Biochemist: The target is a STAS/SEC14 domain-containing protein from Mesorhizobium.

Its sequence is: MAVFLQRNGALVSLLAEAPADPADGERYVEALGRLSLEQEPFVLLVDIGIEIALSDAQRKAQNLWYKAQREQLEKACRACALVRSAADDNMQRVWQSLFGFPVLVTRSRAEADAFLSGYAPKDYAK

The starting minibinder is: NEEIDFEKEEEGEDYDEDEKEVRKVGNKIYKEVRKAKSKEEAKEIVFNAFKAQKEKQKKEGAFYIFSFIGILEKIIKALQ

Structural biologist: Every structure and outcome here comes from computational prediction, not from measurement.

Biochemist: Does Ile65Pro+Ser67Asp in the binder weaken its interaction with the target?

Structural biologist: Yes, it weakens the predicted interaction. Both positions, at the start of binder helix 3, lose their hydrogen bonds to target Asn63. Proline rests against target Tyr66 and Leu98, and aspartate pairs with target Arg59, apparently a poor exchange in this setting.

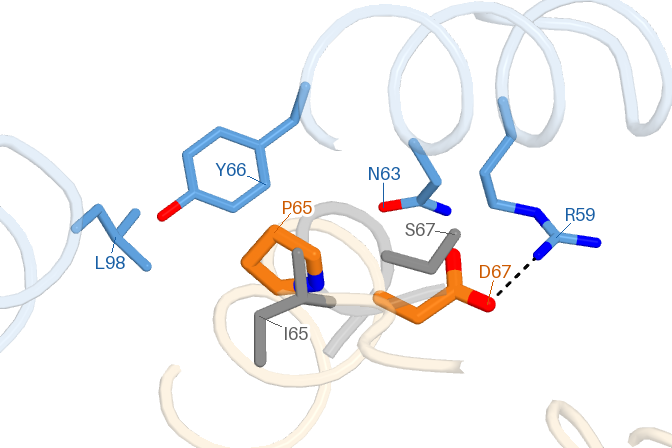
Ile65Pro+Ser67Asp, with old side chains gray, new ones orange, and target Arg59, Asn63, Tyr66 and Leu98 blue. These views use one predicted model apiece and draw its polar contacts as dashes; the text follows the consensus of the predictions, so the two can differ.

Biochemist: Is Ala62Arg+Ile65Val+Phe66Asp something I'd regret ordering?

Structural biologist: Probably; predicted binding gets worse, and no reliable complex emerges. Binder Phe66 normally nestles among target Gln62, Tyr66, Trp95 and Leu98. Putting a charge in that largely hydrophobic pocket is the likeliest problem, though the mutations aren't separated.

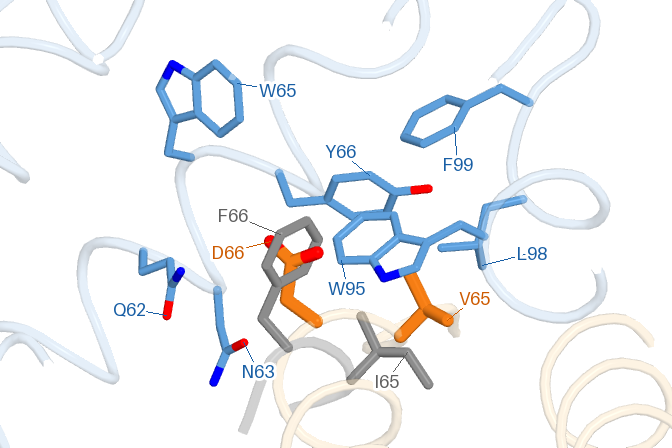
Ile65Val+Phe66Asp beside target Gln62, Tyr66, Trp95 and Leu98.

Biochemist: Does Glu19Asp+Phe47Lys+Ala62Thr make a better binder?

Structural biologist: No, a worse one in the prediction. Phe47, on binder helix 2, lies against target Arg93 and Val94. Lysine loses the valine contact and probably repels the arginine. Binder Asp19 preserves the salt bridge to target Arg59, while the loop threonine finds no lasting partner.

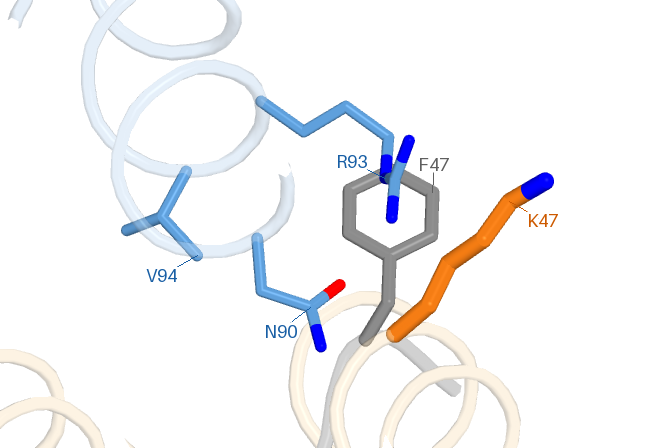
Phe47Lys beside target Asn90, Arg93 and Val94.

Biochemist: Does Asp14Glu+Ile29Val make a weaker binder?

Structural biologist: No, predicted binding is about the same. Either acid at binder loop position 14 only grazes target Asp56, and position 29 in helix 1 stays out of the interface.

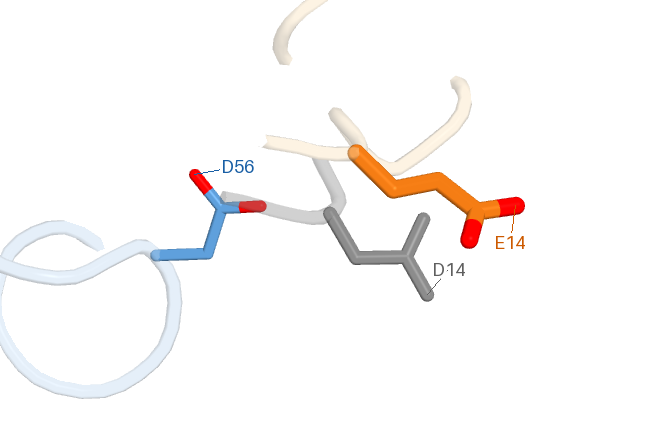
Asp14Glu beside target Asp56.

Biochemist: Does Glu44Tyr+Glu73Ile weaken or strengthen the association?

Structural biologist: It greatly weakens the predicted association, leaving the binder's placement uncertain. In the parent sequence, Glu44 pairs with target Arg93, while Glu73 in helix 3 pairs with target Arg84 and hydrogen-bonds to target Trp95. Neither replacement can form a salt bridge, which may explain the loss.

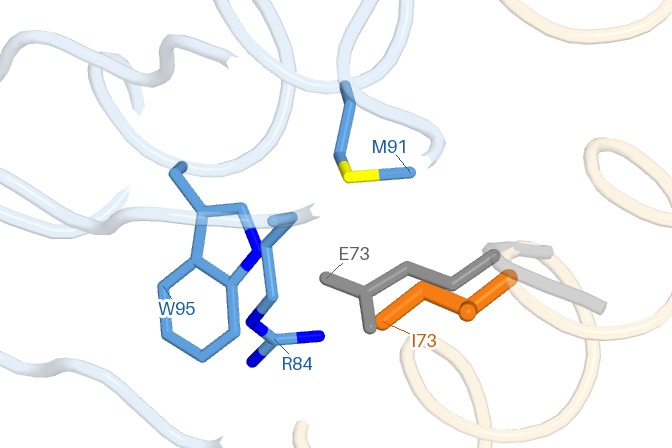
Glu73Ile beside target Arg84, Met91 and Trp95.

Biochemist: Does Tyr15Phe+Ser67Gly weaken the interaction?

Structural biologist: No, the modelled interaction is essentially unaffected. The binder's loop ring loosens against target Asp56, and glycine gives up serine's hydrogen bonds to target Asn63, so those contacts seem dispensable here.

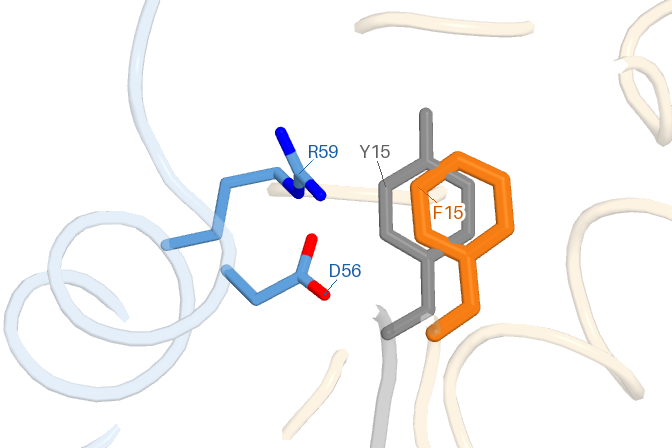
Tyr15Phe beside target Asp56 and Arg59.

Biochemist: Would I regret ordering Lys54Asn+Ile76Arg?

Structural biologist: Probably; computed binding gets worse. The shorter asparagine loses lysine's hydrogen bond to the backbone of target Ser97. On binder helix 3, arginine trades isoleucine's packing against target Asn90 and Met91 for a salt bridge to target Asp88, which apparently doesn't cover the losses.

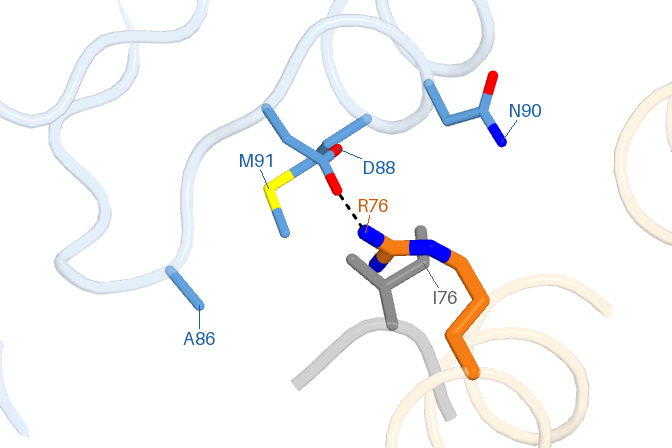
Ile76Arg beside target Asp88, Asn90 and Met91.

Biochemist: Does Asp16Tyr+Phe50Glu improve the binder?

Structural biologist: No, it's predicted to be far worse, with no dependable docking arrangement. Phe50 on binder helix 2 covers target Val94 and Leu98, a greasy patch that probably suits glutamate badly. Replacing binder Asp16 also removes the charge that pairs with target Lys60.

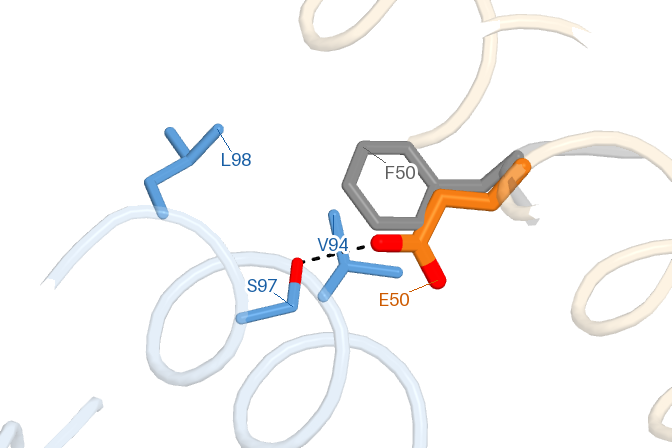
Phe50Glu beside target Val94, Ser97 and Leu98.

Biochemist: Does Glu44Asn+Phe47Tyr make a weaker binder?

Structural biologist: No, expected binding is essentially unchanged, so the starting design remains the parent sequence. Tyrosine keeps an aromatic ring against target Arg93 and Val94. Asparagine drops the salt bridge to that arginine, suggesting binder Glu44 isn't essential.

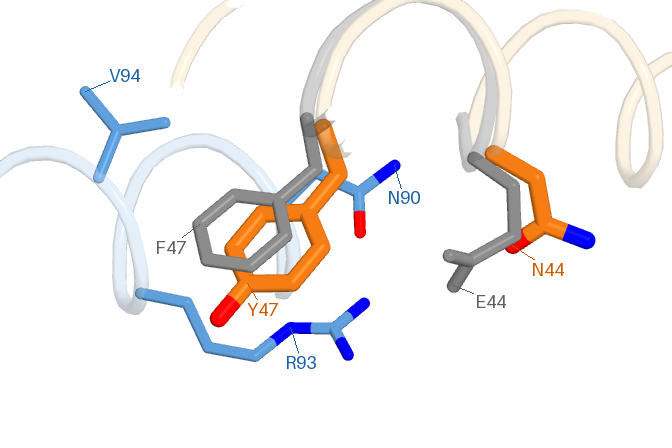
Glu44Asn+Phe47Tyr beside target Arg93 and Val94.

Biochemist: Does Asp14Asn+Gln53Phe+Ser67Asp weaken or strengthen the association?

Structural biologist: It strengthens the predicted association and becomes the parent sequence. Binder Asn14 settles against target Asp56, perhaps because it no longer carries a like charge. Binder Asp67 keeps a hydrogen bond to target Asn63, against which binder Phe66 now also packs. Position 53 has no persistent target contact before or after. No single mutation can take the credit.

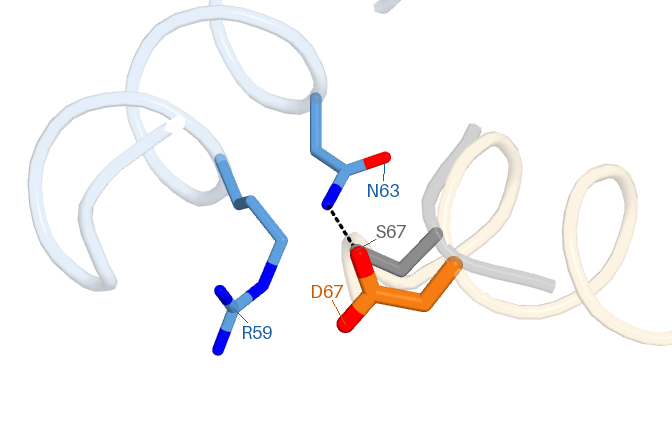
Ser67Asp beside target Arg59 and Asn63.

Biochemist: Does adding Ala62Glu+Ile65Pro weaken the interaction?

Structural biologist: Yes, the computed interaction weakens. Proline retains isoleucine's contacts with target Tyr66 and Leu98 but, lacking an amide hydrogen, loses the backbone hydrogen bond to target Asn63. The glutamate only brushes target Lys67, and binder Phe63 leaves that lysine for target Leu98. Which change matters is unclear.

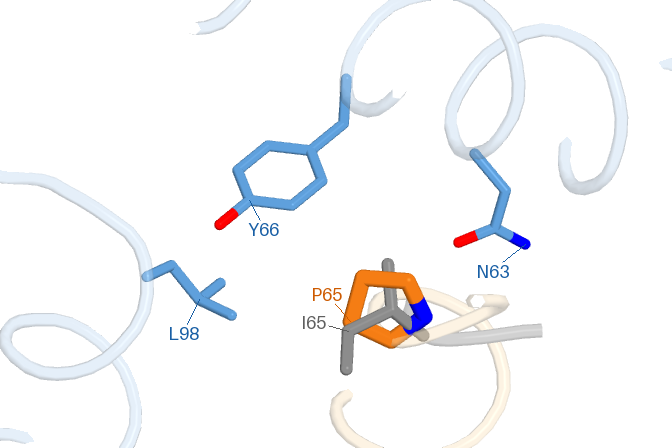
Ile65Pro beside target Asn63, Tyr66 and Leu98.

Biochemist: Is Phe47Glu+Ile65Pro an order I'd regret?

Structural biologist: Probably; predicted binding gets far worse. The pair removes the binder's ring against target Arg93 and Val94, along with a backbone donor to target Asn63. The losses may compound, but the complex is too uncertain to show what the replacements do.

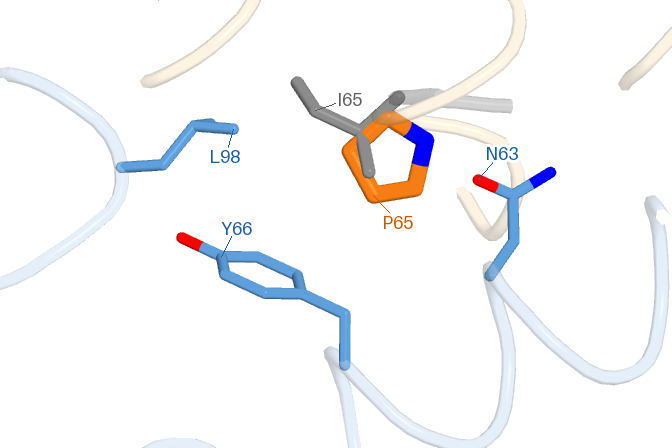
Ile65Pro with target Asn63, Tyr66 and Leu98.

Biochemist: Does Phe47Glu+Ile69Val make a better binder?

Structural biologist: No, a worse one as modelled. Binder Glu47 gains a salt bridge to target Arg93, but binder Glu44 loses its own, and the ring covering target Val94 is gone. Valine on helix 3 keeps isoleucine's contacts with target Trp95 and Leu98 and adds Val94, so there's no clear culprit.

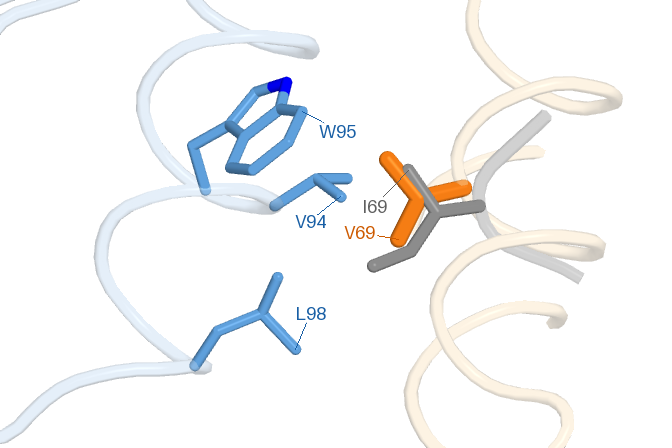
Ile69Val beside target Val94, Trp95 and Leu98.

Biochemist: Does Ile29Leu+Ile65Pro make a weaker binder?

Structural biologist: No, it's predicted to be stronger, and both mutations join the parent sequence. Proline again sacrifices the bond to target Asn63 while touching target Tyr66 and Leu98. Nearby, binder Phe63, Tyr64 and Phe68 gain packing against target Leu98, Asn63 and Val94, respectively. Proline often suits a helix's first turn, yet the earlier proline variants lose ground. Binder Leu29 stays off the interface and might act through the fold, but the contacts don't explain the reversal.

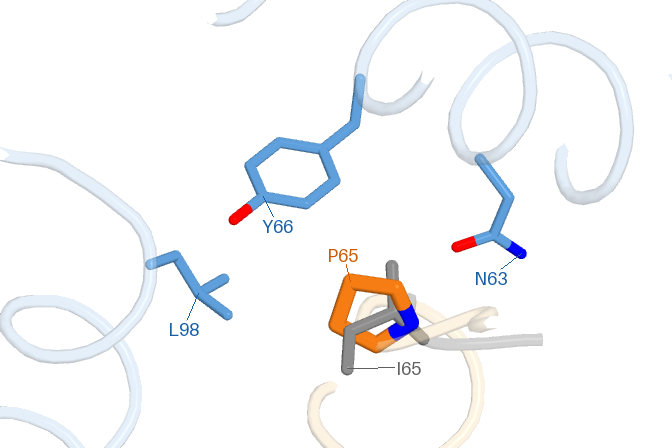
Ile65Pro near target Asn63, Tyr66 and Leu98.

Biochemist: Does Phe63Ile+Phe66Ile weaken or strengthen the association?

Structural biologist: It sharply weakens the modelled association, and the binder shifts. Its loop residue 63 lets go of target Tyr66 and Leu98, while its Ile66 still touches target Gln62 and Tyr66 but misses Trp95 and Leu98. Hydrophobicity alone seems insufficient; this surface probably needs the reach and flat faces of the rings.

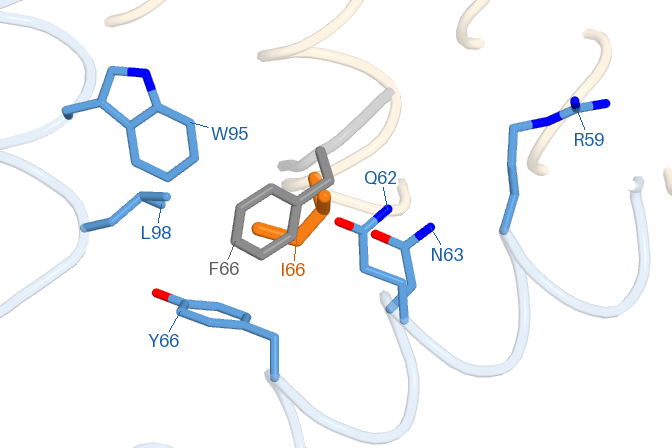
Phe66Ile beside target Gln62, Tyr66, Trp95 and Leu98.

Biochemist: Does Phe47Glu+Ala62Glu weaken the interaction?

Structural biologist: No, the predicted interaction tightens, and both mutations carry forward. Binder Glu47 replaces packing against target Arg93 with a salt bridge, while binder Glu62 just reaches target Lys67. In this parent sequence, Phe47 has already lost its contact with target Val94, so giving up the ring may cost less than in earlier trials. Neither mutation is tested alone, though.

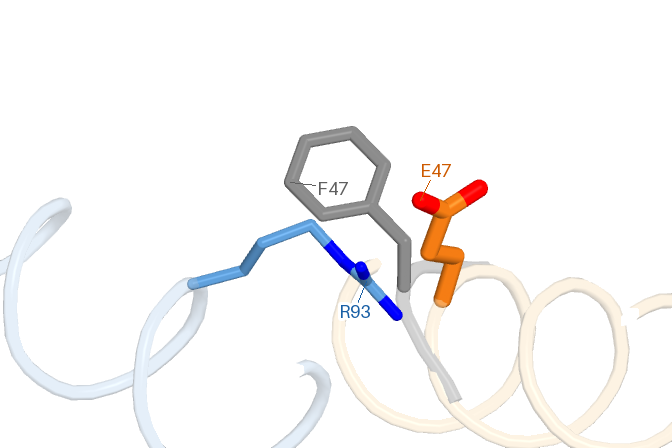
Phe47Glu beside target Arg93.

Biochemist: Would I regret ordering Ala42Gly+Val46Leu?

Structural biologist: Probably; expected binding gets much worse. Both positions on binder helix 2 lie near target Asn90. Glycine loses alanine's faint contact, and leucine only skims the residue that valine packs against. Leucine may be the wrong shape, and glycine may loosen the helix.

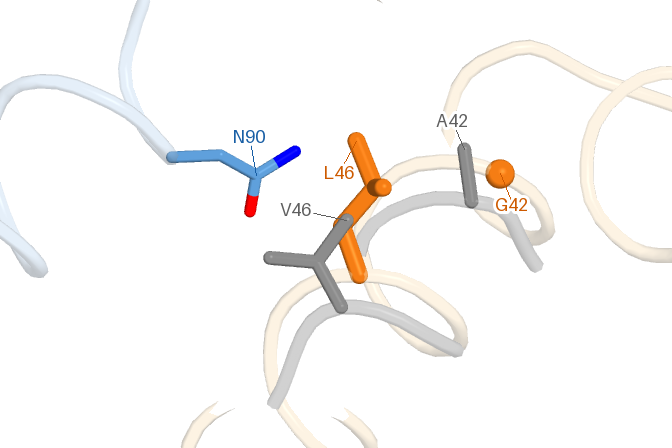
Ala42Gly+Val46Leu beside target Asn90.

Biochemist: Does Arg23Met+Phe50Tyr+Glu62Ser make a better binder?

Structural biologist: No, the prediction is a far worse one that sits differently. Methionine on binder helix 1 forfeits arginine's salt bridge to target Asp56. Tyrosine stays against target Val94 but adds a hydrogen bond to the backbone of target Arg93, possibly favoring the shifted position. Serine, like glutamate, only grazes target Lys67.

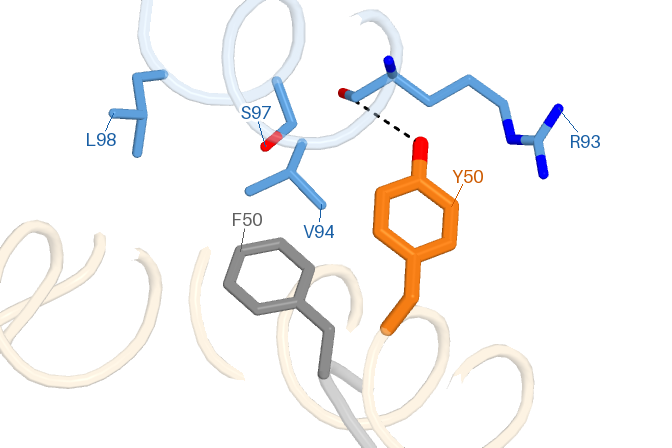
Phe50Tyr beside target Arg93, Val94 and Leu98.

Biochemist: Does Ala42Gln+Pro65Leu+Gly70Gln make a weaker binder?

Structural biologist: Yes, far weaker by prediction. Leucine restores the backbone hydrogen bond to target Asn63, but binder Phe63, Tyr64 and Phe68 lose the packing gained with Ile29Leu+Ile65Pro. Neither glutamine engages the target steadily, whereas the small residues they replace lightly touch target Asn90 and Arg59. Lost packing or added bulk could be responsible.

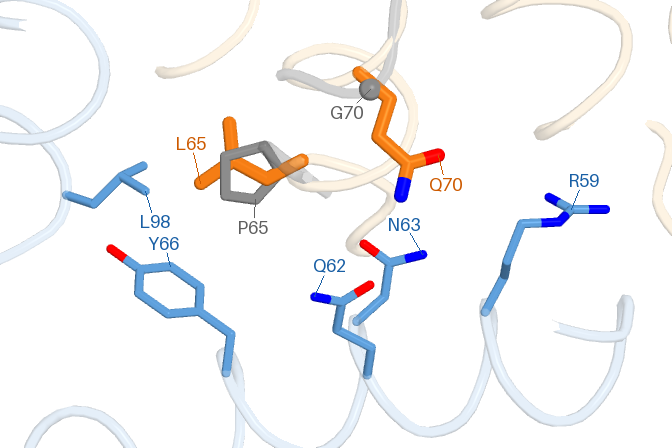
Pro65Leu+Gly70Gln beside target Arg59, Asn63, Tyr66 and Leu98.

Biochemist: Which design is best overall?

Structural biologist: The one carrying Asp14Asn+Ile29Leu+Phe47Glu+Gln53Phe+Ala62Glu+Ile65Pro+Ser67Asp. It's predicted to bind far better than the starting design, with a confidently modelled interface.

Its sequence is: NEEIDFEKEEEGENYDEDEKEVRKVGNKLYKEVRKAKSKEEAKEIVENAFKAFKEKQKKEGEFYPFDFIGILEKIIKALQ

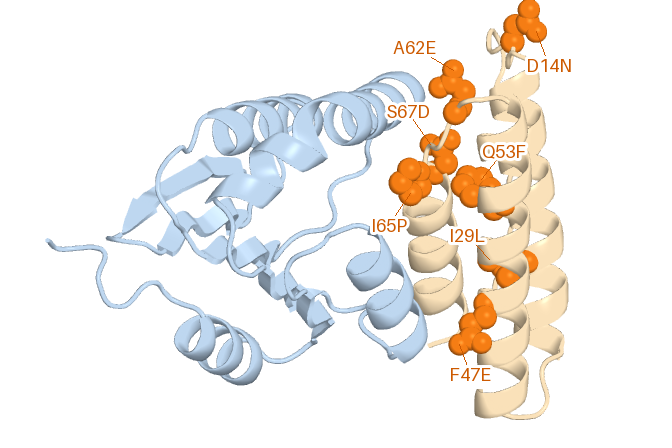
The whole final complex, with the target pale blue, the binder pale orange, and side chains that differ from the start as orange spheres.

Biochemist: So what does this target want from a binder?

Structural biologist: The predictions favor a hydrophobic center covering target Tyr66, Val94, Trp95 and Leu98. The binder supplies it with phenylalanines at 50, 63, 66 and 68, supported by Pro65 and Ile69. Its aliphatic Val46, Leu72 and Ile76 extend the packing over target Asn90 and Met91, while its Phe66 backbone and Asp67 hydrogen-bond to target Asn63.

Around that center, they favor complementary charges: binder Arg23, Glu47 and Lys77 opposite target Asp56, Arg93 and Glu51, respectively. They disfavor combinations that put acids at binder positions 50 or 66, remove the rings at 63 and 66, place positive charges at 47 or 76, or replace Val46 or Glu73. Pro65, Asp67, Glu47 and Glu62 each appear in both improved and worsened binders, so the predictions favor them only with suitable accompanying residues.